Scientist: The target is a bacterial adhesin, possibly a single domain: MFNVTEAAQSEVAEYFKENELKPIRVFLHQGCGGPQIALAVDEKRDDDSIYEFAGVEYVIEKDFLNHAQPIEVDFQAMAGFTVTSNLQLSPGGGCGGCGSSDSCCS

The starting design is a 64-residue minibinder: SNNKSREELEREFLIKAMAIVQLLRFKKSKDEIKEEIRKRYEKYVRKAGEENPELLAIALSLAQ

Predicted starting complex, target first:
């Protein structure tokens, strides 16, 4: 199950009004504070599930979708695009961003 | 009175700049992302009726 809120749909559509229309990939990224779900413009692949909202295609690798669903993409004023999912991305030891001195962001 | 539109325009611009960075950071160079931010800044200037170089500098720093 995959959904995109109206706020996120509107923001994506605005971007593509002045840019070449391309699919948006939803994927797991190993960031500074650990794994997080990210967005990027990308091409469709054979192993993707494809969703369309407001004329924009969203692509998600089928194996990833199966583990992460339900996935919801939202847009928030303070955070930009945010993604919620069923994944448990809680690393042990309380790594809530770049707070630990021994993390990749110290 | 209705001065919130200036603050809303500034906030909206930074929000749009963040969205641009999020969508492009894995596919475009820093210079390409900064150019997209500058294009969006032109919309801000048209709406606000004046330049805001500090605001632009903050937005460009998101692409670093």
């Amino acid at each position: 199950m995959f959904n995109v809120t109206e706020a996120a749909q509107s923001e994506v559509a605005e971007y593509f009004k002045e840019n070449e229309l391309k699919p948006i990939r939803v994927f797991l990224h190993q960031g500074c504070g650990g794994p997080q779900i990210a967005l990027a413009v990308d091409e469709k692949r054979d192993d993707d599930s494809i969703y369309e909202f407001a004329g924009v295609e969203y692509v998600i690798e089928k194996d990833f979708l199966n583990h992460a669903q339900p996935i919801e993409v939202d847009f928030q004023a303070m955070a930009g695009f945010t993604v919620t999912s069923n994944l448990q991305l809680s690393p042990g030891g309380g790594c809530g961003g770049c707070g630990s001195s021994d993390s990749c962001c110290s | 009175s209705n001065n919130k539109s200036r603050e809303e325009l500034e906030r909206e611009f930074l929000i749009k700049a963040m969205a641009i960075v999020q969508l492009l950071r894995f596919k475009k160079s820093k210079d390409e992302i900064k150019e997209e931010i500058r294009k969006r800044y032109e919309k801000y200037v048209r709406k606000a009726g004046e330049e805001n170089p500090e605001l632009l500098a903050i937005a460009l720093s998101l692409a670093q």

How does it sit?

Colleague: Mostly along its first helix, where Ile15, Ala19, Gln22, Leu23 and Leu24 cover a patch including target Tyr15, Val41, Phe75 and Phe81. Binder Phe26, in the following loop, rests on the target's strands, and binder lysines pair with acidic target residues. Every structure and outcome here is computed, not measured, with effects judged from the predicted interface.

Scientist: What happens with L23V/E36G?

Colleague: Leu23 lies against target Tyr15 and Phe81 and shares a backbone hydrogen bond with Val41, while Glu36 grazes target Asn19. Predicted affinity falls sharply. The binder has no reliable placement. Valine may underfill the site and glycine may loosen the second helix, but their effects can't be separated.

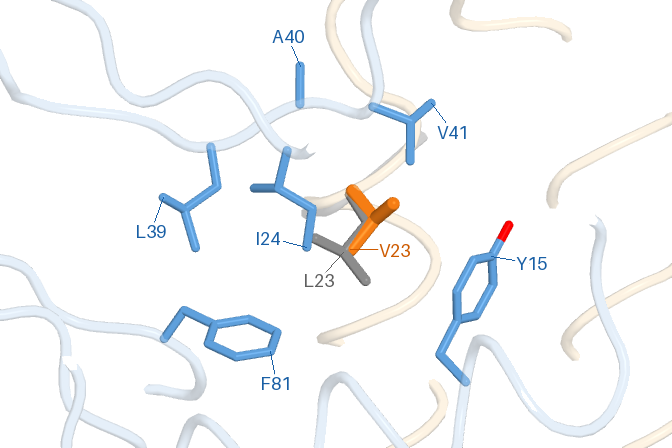
L23V overlaid on the earlier pose near target Tyr15, Val41 and Phe81, with the old side chain gray, the new one orange and target residues blue. Only one of the repeated predictions is pictured each time, with dashes for its possible hydrogen bonds; the text goes by what most predictions agree on, which may be fewer bonds.

Scientist: And M18Q/K43W?

Colleague: Met18 brushes target Ala79 and Gly80, and Lys43 forms a salt bridge with target Glu18. Predicted affinity is about the same, so neither replacement is kept. Gln18 hydrogen-bonds to the Ala79 backbone, while Trp43 only skims Glu18. The gain and loss may cancel.

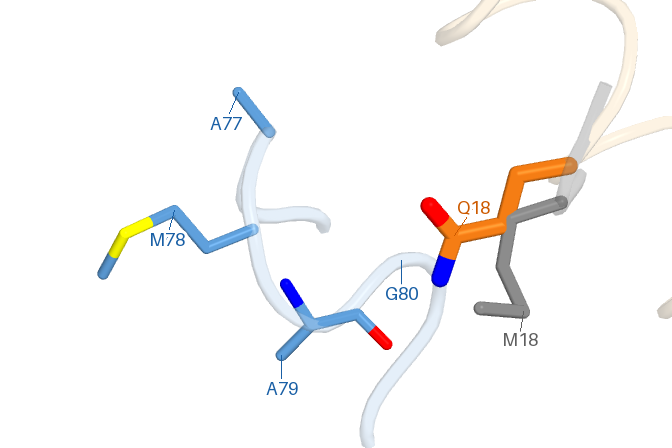
M18Q beside target Met78, Ala79 and Gly80.

Scientist: What about K16I?

Colleague: Lys16 forms salt bridges with target Glu11 and Glu14. The replacement is computed to be strongly unfavorable. No dependable pose emerges, probably because uncharged isoleucine leaves those carboxylates without their partner.

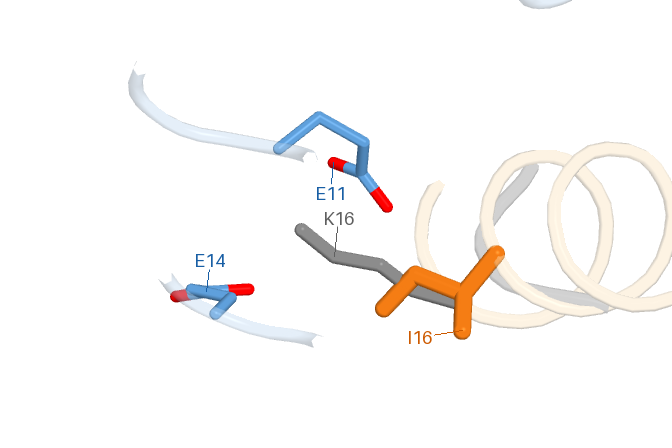
K16I overlaid on the earlier pose near target Glu11 and Glu14.

Scientist: How does I20Q/L23F fare?

Colleague: Both positions face target Tyr15, Ile20 loosely and Leu23 closely, with the leucine also meeting target Phe81. Predicted affinity is much lower. The pose is uncertain. Phenylalanine may crowd the site, or polar glutamine may suit this hydrophobic patch poorly.

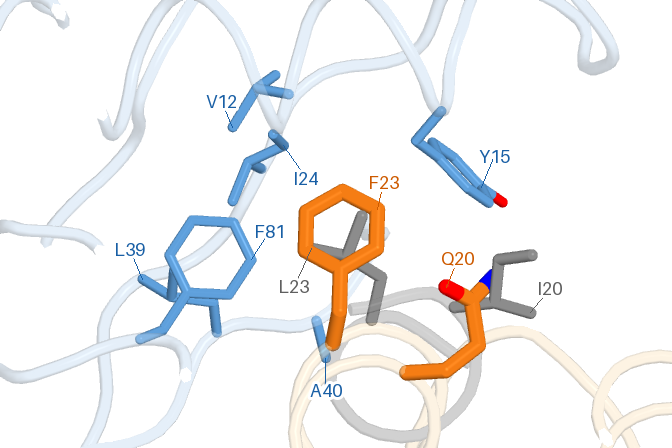
I20Q/L23F with target Tyr15, Leu39 and Phe81.

Scientist: What does N3F do?

Colleague: Asn3, in the binder's opening loop, has no lasting contact with the target. Predicted affinity falls steeply. The binder can't be placed with confidence, and the contacts don't explain why.

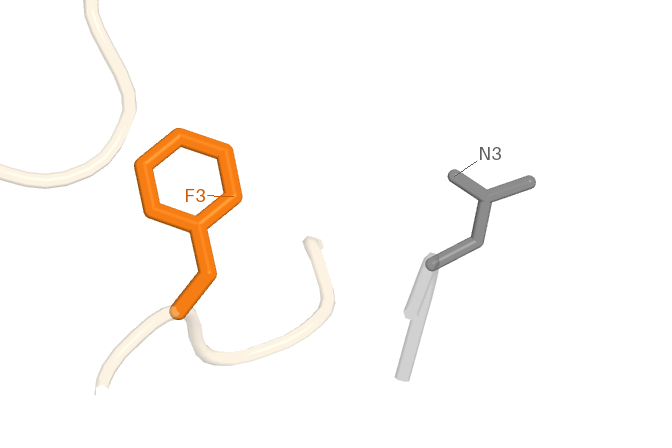
N3F overlaid on the earlier pose, with no target residue close enough to draw.

Scientist: And L24M?

Colleague: Leu24 rests against target Tyr15 and Val41. Predicted affinity is essentially unchanged, and the start remains the best design so far. Met24 keeps Tyr15 but loses Val41, while binder Met18, Leu23 and Glu36 gain contacts with target Ala79, Leu39 and Asn19, respectively. Another flexible hydrophobic side chain seems tolerated here.

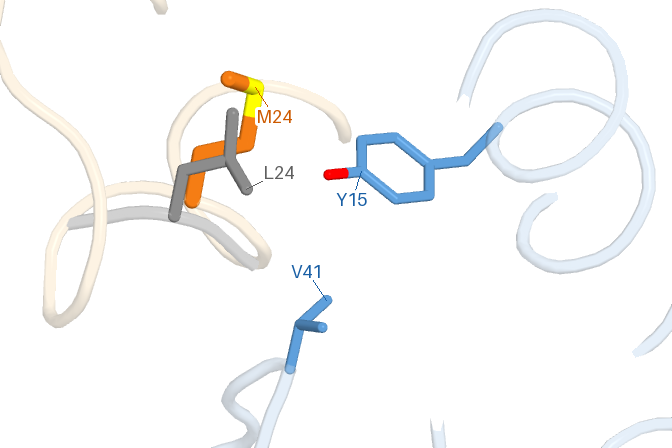
L24M beside target Tyr15 and Val41.

Scientist: What comes of K16R?

Colleague: This is again the lysine bridging target Glu11 and Glu14. Predicted affinity rises, making this the best design so far. Arg16 keeps both salt bridges and lies against Glu14, while binder Met18 settles onto target Ala79 and Gly80. Together with the isoleucine result, this suggests positive charge matters, and arginine's broad charged group may span the glutamates better.

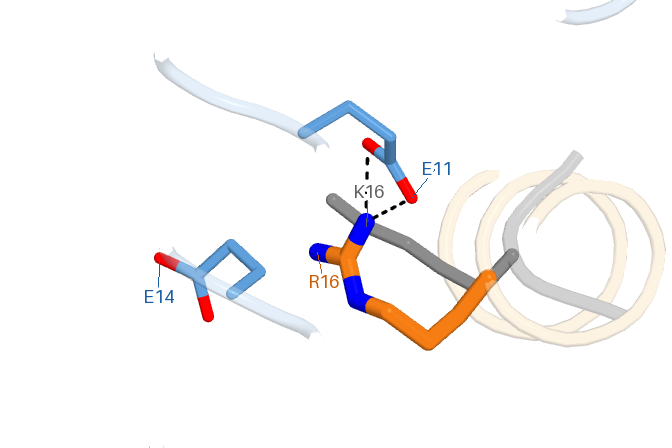
K16R with target Glu11 and Glu14.

Scientist: With Arg16 in place, what about Q22I/F26V?

Colleague: Gln22 contacts target Gly80 and Phe81, hydrogen-bonding to the latter's backbone. Phe26 covers target Phe27, His29, Ala38 and Ala40. This step is computed to be highly unfavorable. No trustworthy pose remains. Isoleucine's side chain can't hydrogen-bond and valine covers less than a ring, so either could be responsible.

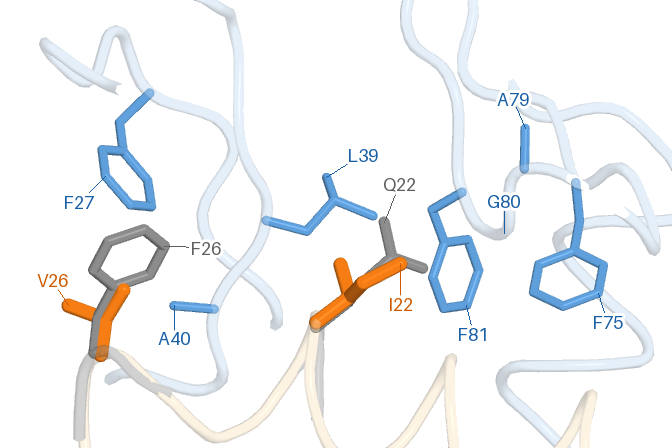
Q22I/F26V overlaid on the earlier pose near target Phe27, Ala40, Gly80 and Phe81.

Scientist: And M18N/F26P?

Colleague: Met18 now lies along target Met78, Ala79 and Gly80, and Phe26 still covers the strands. Predicted affinity is lower. Asn18 only grazes its neighbors, and Pro26 keeps target Phe27 and Ala40 but loses His29 and Ala38. The reduced packing probably outweighs new contacts by binder Gln22 and Leu23.

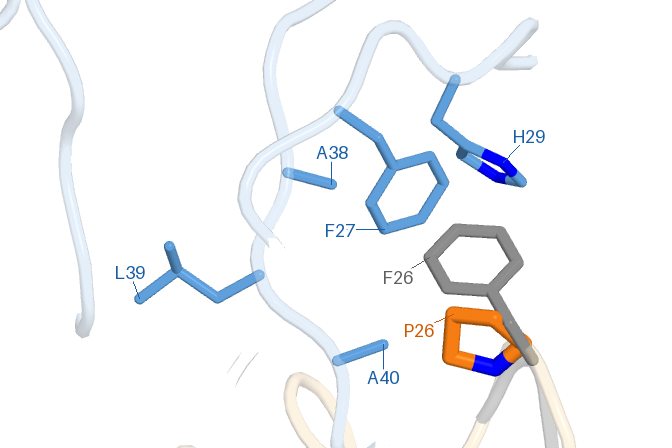
F26P against target Phe27, His29, Ala38 and Ala40.

Scientist: How about F26Y/E36T?

Colleague: Phe26 has those same strand contacts, and Glu36, on the second helix, lightly touches target Asn19. The pair is computed to be favorable and is carried forward. Tyr26 preserves the ring's contacts, Thr36 brushes target Tyr15 and Asn19, and binder Arg40 gains a salt bridge with target Glu14. Removing a nearby negative charge may free Arg40, though neither replacement can be credited alone.

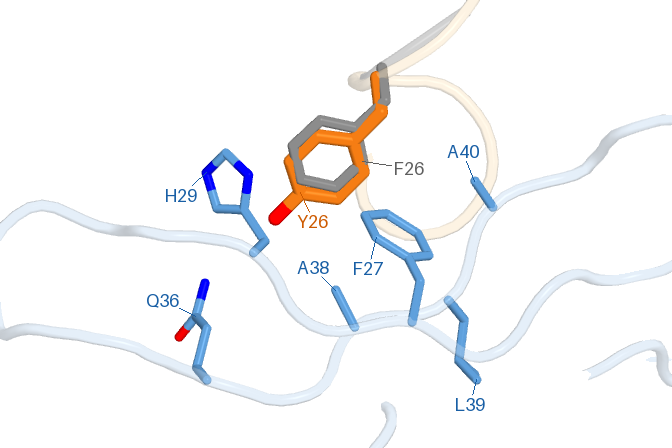
F26Y among target Phe27, His29, Gln36, Ala38 and Ala40.

Scientist: What follows from T36E/K47E?

Colleague: Thr36 has only those light contacts, and Lys47, further along its helix, has no steady ones. Predicted affinity falls. Glu36 skims target Asn19, the Arg40 bridge disappears, and binder Arg16 and Ala19 lose packing against target Glu11. Extra negative charge plausibly suits this acidic target helix poorly.

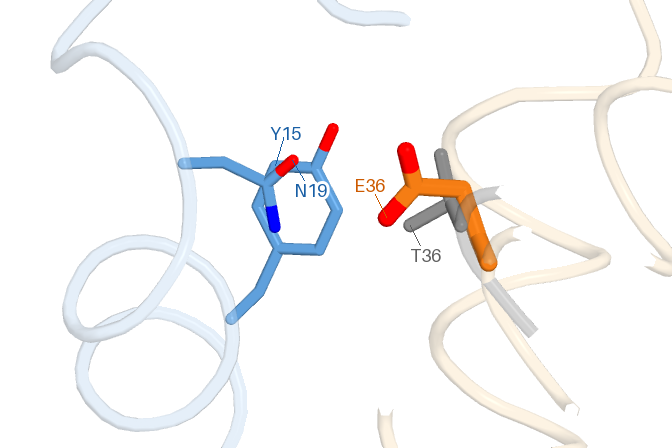
T36E near target Tyr15 and Asn19.

Scientist: And T36D by itself?

Colleague: It replaces the same threonine at the edge of target Tyr15 and Asn19. Predicted affinity is far lower. Asp36 makes no lasting contact, although binder Lys27 gains packing against target Val41, as do binder Arg40 and Lys43 against target Glu18. An acid at position 36 again looks costly, and aspartate's poor fit in helices may add to that.

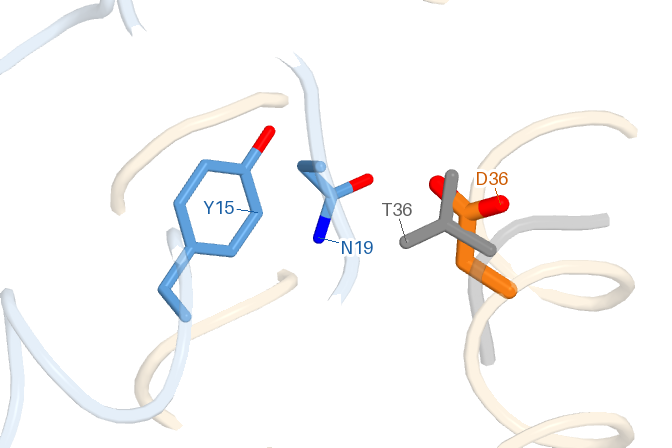
T36D near target Tyr15 and Asn19.

Scientist: What does K27N/K28Y do?

Colleague: In the binder's loop, Lys27 forms a salt bridge with target Asp42 but sits near positively charged Arg45, also on the target. Lys28 has no stable partner. Predicted affinity is higher, so both replacements stay. Asn27 hydrogen-bonds to the backbone of target Val41, while Tyr28 leans on that valine and hydrogen-bonds to target Lys22. These contacts and reduced repulsion probably outweigh the lost bridge.

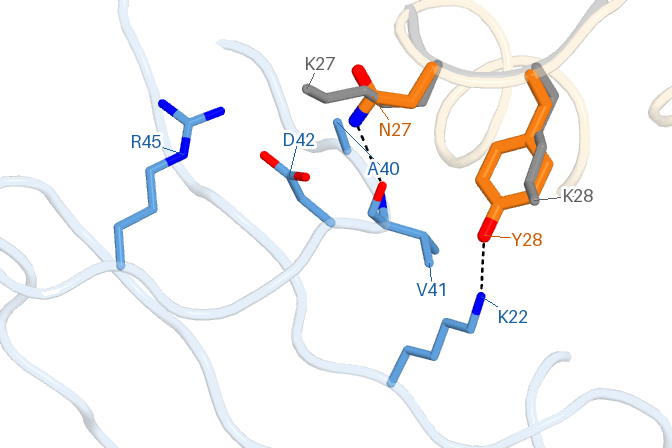
K27N/K28Y with target Lys22, Val41, Asp42 and Arg45.

Scientist: And L62M/Q64N?

Colleague: Leu62, on the third helix, and the terminal Gln64 make no consistent target contact. Predicted affinity rises, giving a new best design so far. Neither new residue engages the target, but binder Met18 gains packing against target Gly80, and Gln22 a hydrogen bond to the target's Ala79 backbone. The effect seems indirect, and its cause is unclear.

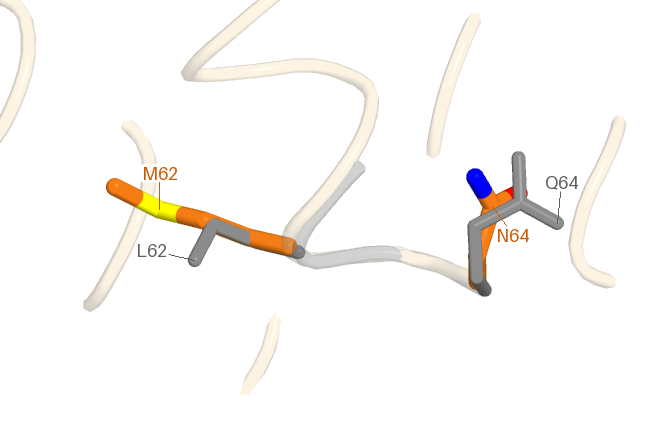
L62M/Q64N, with no target residue close enough to draw.

Scientist: How does R16V/K39Y fare?

Colleague: Arg16 bridges target Glu11 and Glu14. Lys39, on the second helix, lies against target Glu18 and hydrogen-bonds to its backbone and to Asn19. The step is computed to be very unfavorable. Tyr39 still contacts and hydrogen-bonds to Glu18, but Val16 scarcely reaches Glu11. The lost salt bridges are the likelier cause, given K16I.

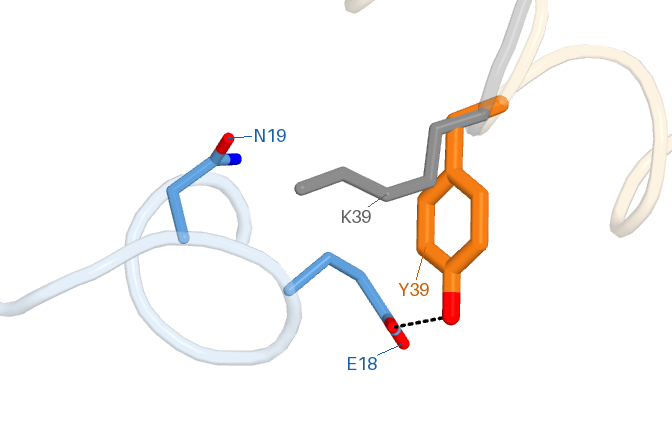
K39Y beside target Glu18 and Asn19.

Scientist: What about L23V/Y28L?

Colleague: Leu23 nestles among target Tyr15, Leu39 and Phe81, and Tyr28 engages target Lys22 and Val41. Predicted affinity falls a long way. No convincing placement is found. Valine shortens the reach of position 23, and leucine lacks tyrosine's hydroxyl, so both may contribute.

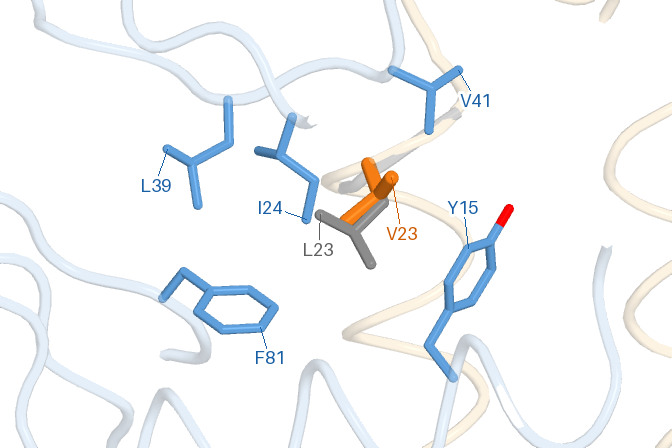
L23V among target Tyr15, Leu39, Val41 and Phe81.

Scientist: Which design is best overall?

Colleague: The one carrying K16R/F26Y/K27N/K28Y/E36T/L62M/Q64N. Its predicted affinity is far higher than the starting design's, and its interface is modelled with confidence.

Its sequence is: SNNKSREELEREFLIRAMAIVQLLRYNYSKDEIKETIRKRYEKYVRKAGEENPELLAIALSMAN

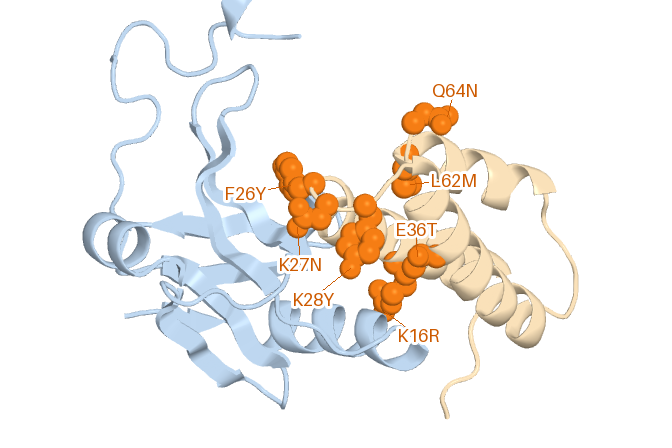
The whole final complex, with the target pale blue, the binder pale orange and side chains that differ from the start as orange spheres.

Scientist: So what does this target want from a binder?

Colleague: The predictions favor a helix that lays hydrophobic side chains, at binder positions 15, 18, 20, 23 and 24, across the surface around target Tyr15, Phe75 and Phe81. Beside them, binder Gln22 hydrogen-bonds to the target's backbone. The clearest preference is positive charge at position 16, arginine over lysine, facing target Glu11 and Glu14.

In the binder's loop, they favor an aromatic ring at 26 over the target's strands, with Asn27 and Tyr28 around target Val41. On the second helix, they favor neutral threonine at 36, with Lys39 and Arg40 reaching the acidic target helix.

They argue against an uncharged hydrophobic residue at 16 and an acid at 36. Resizing Leu23, replacing Gln22 with isoleucine or removing the ring at 26 also looks risky, although those changes appear only in pairs. Even replacements away from the interface, as at position 3, can't be assumed harmless to predicted affinity.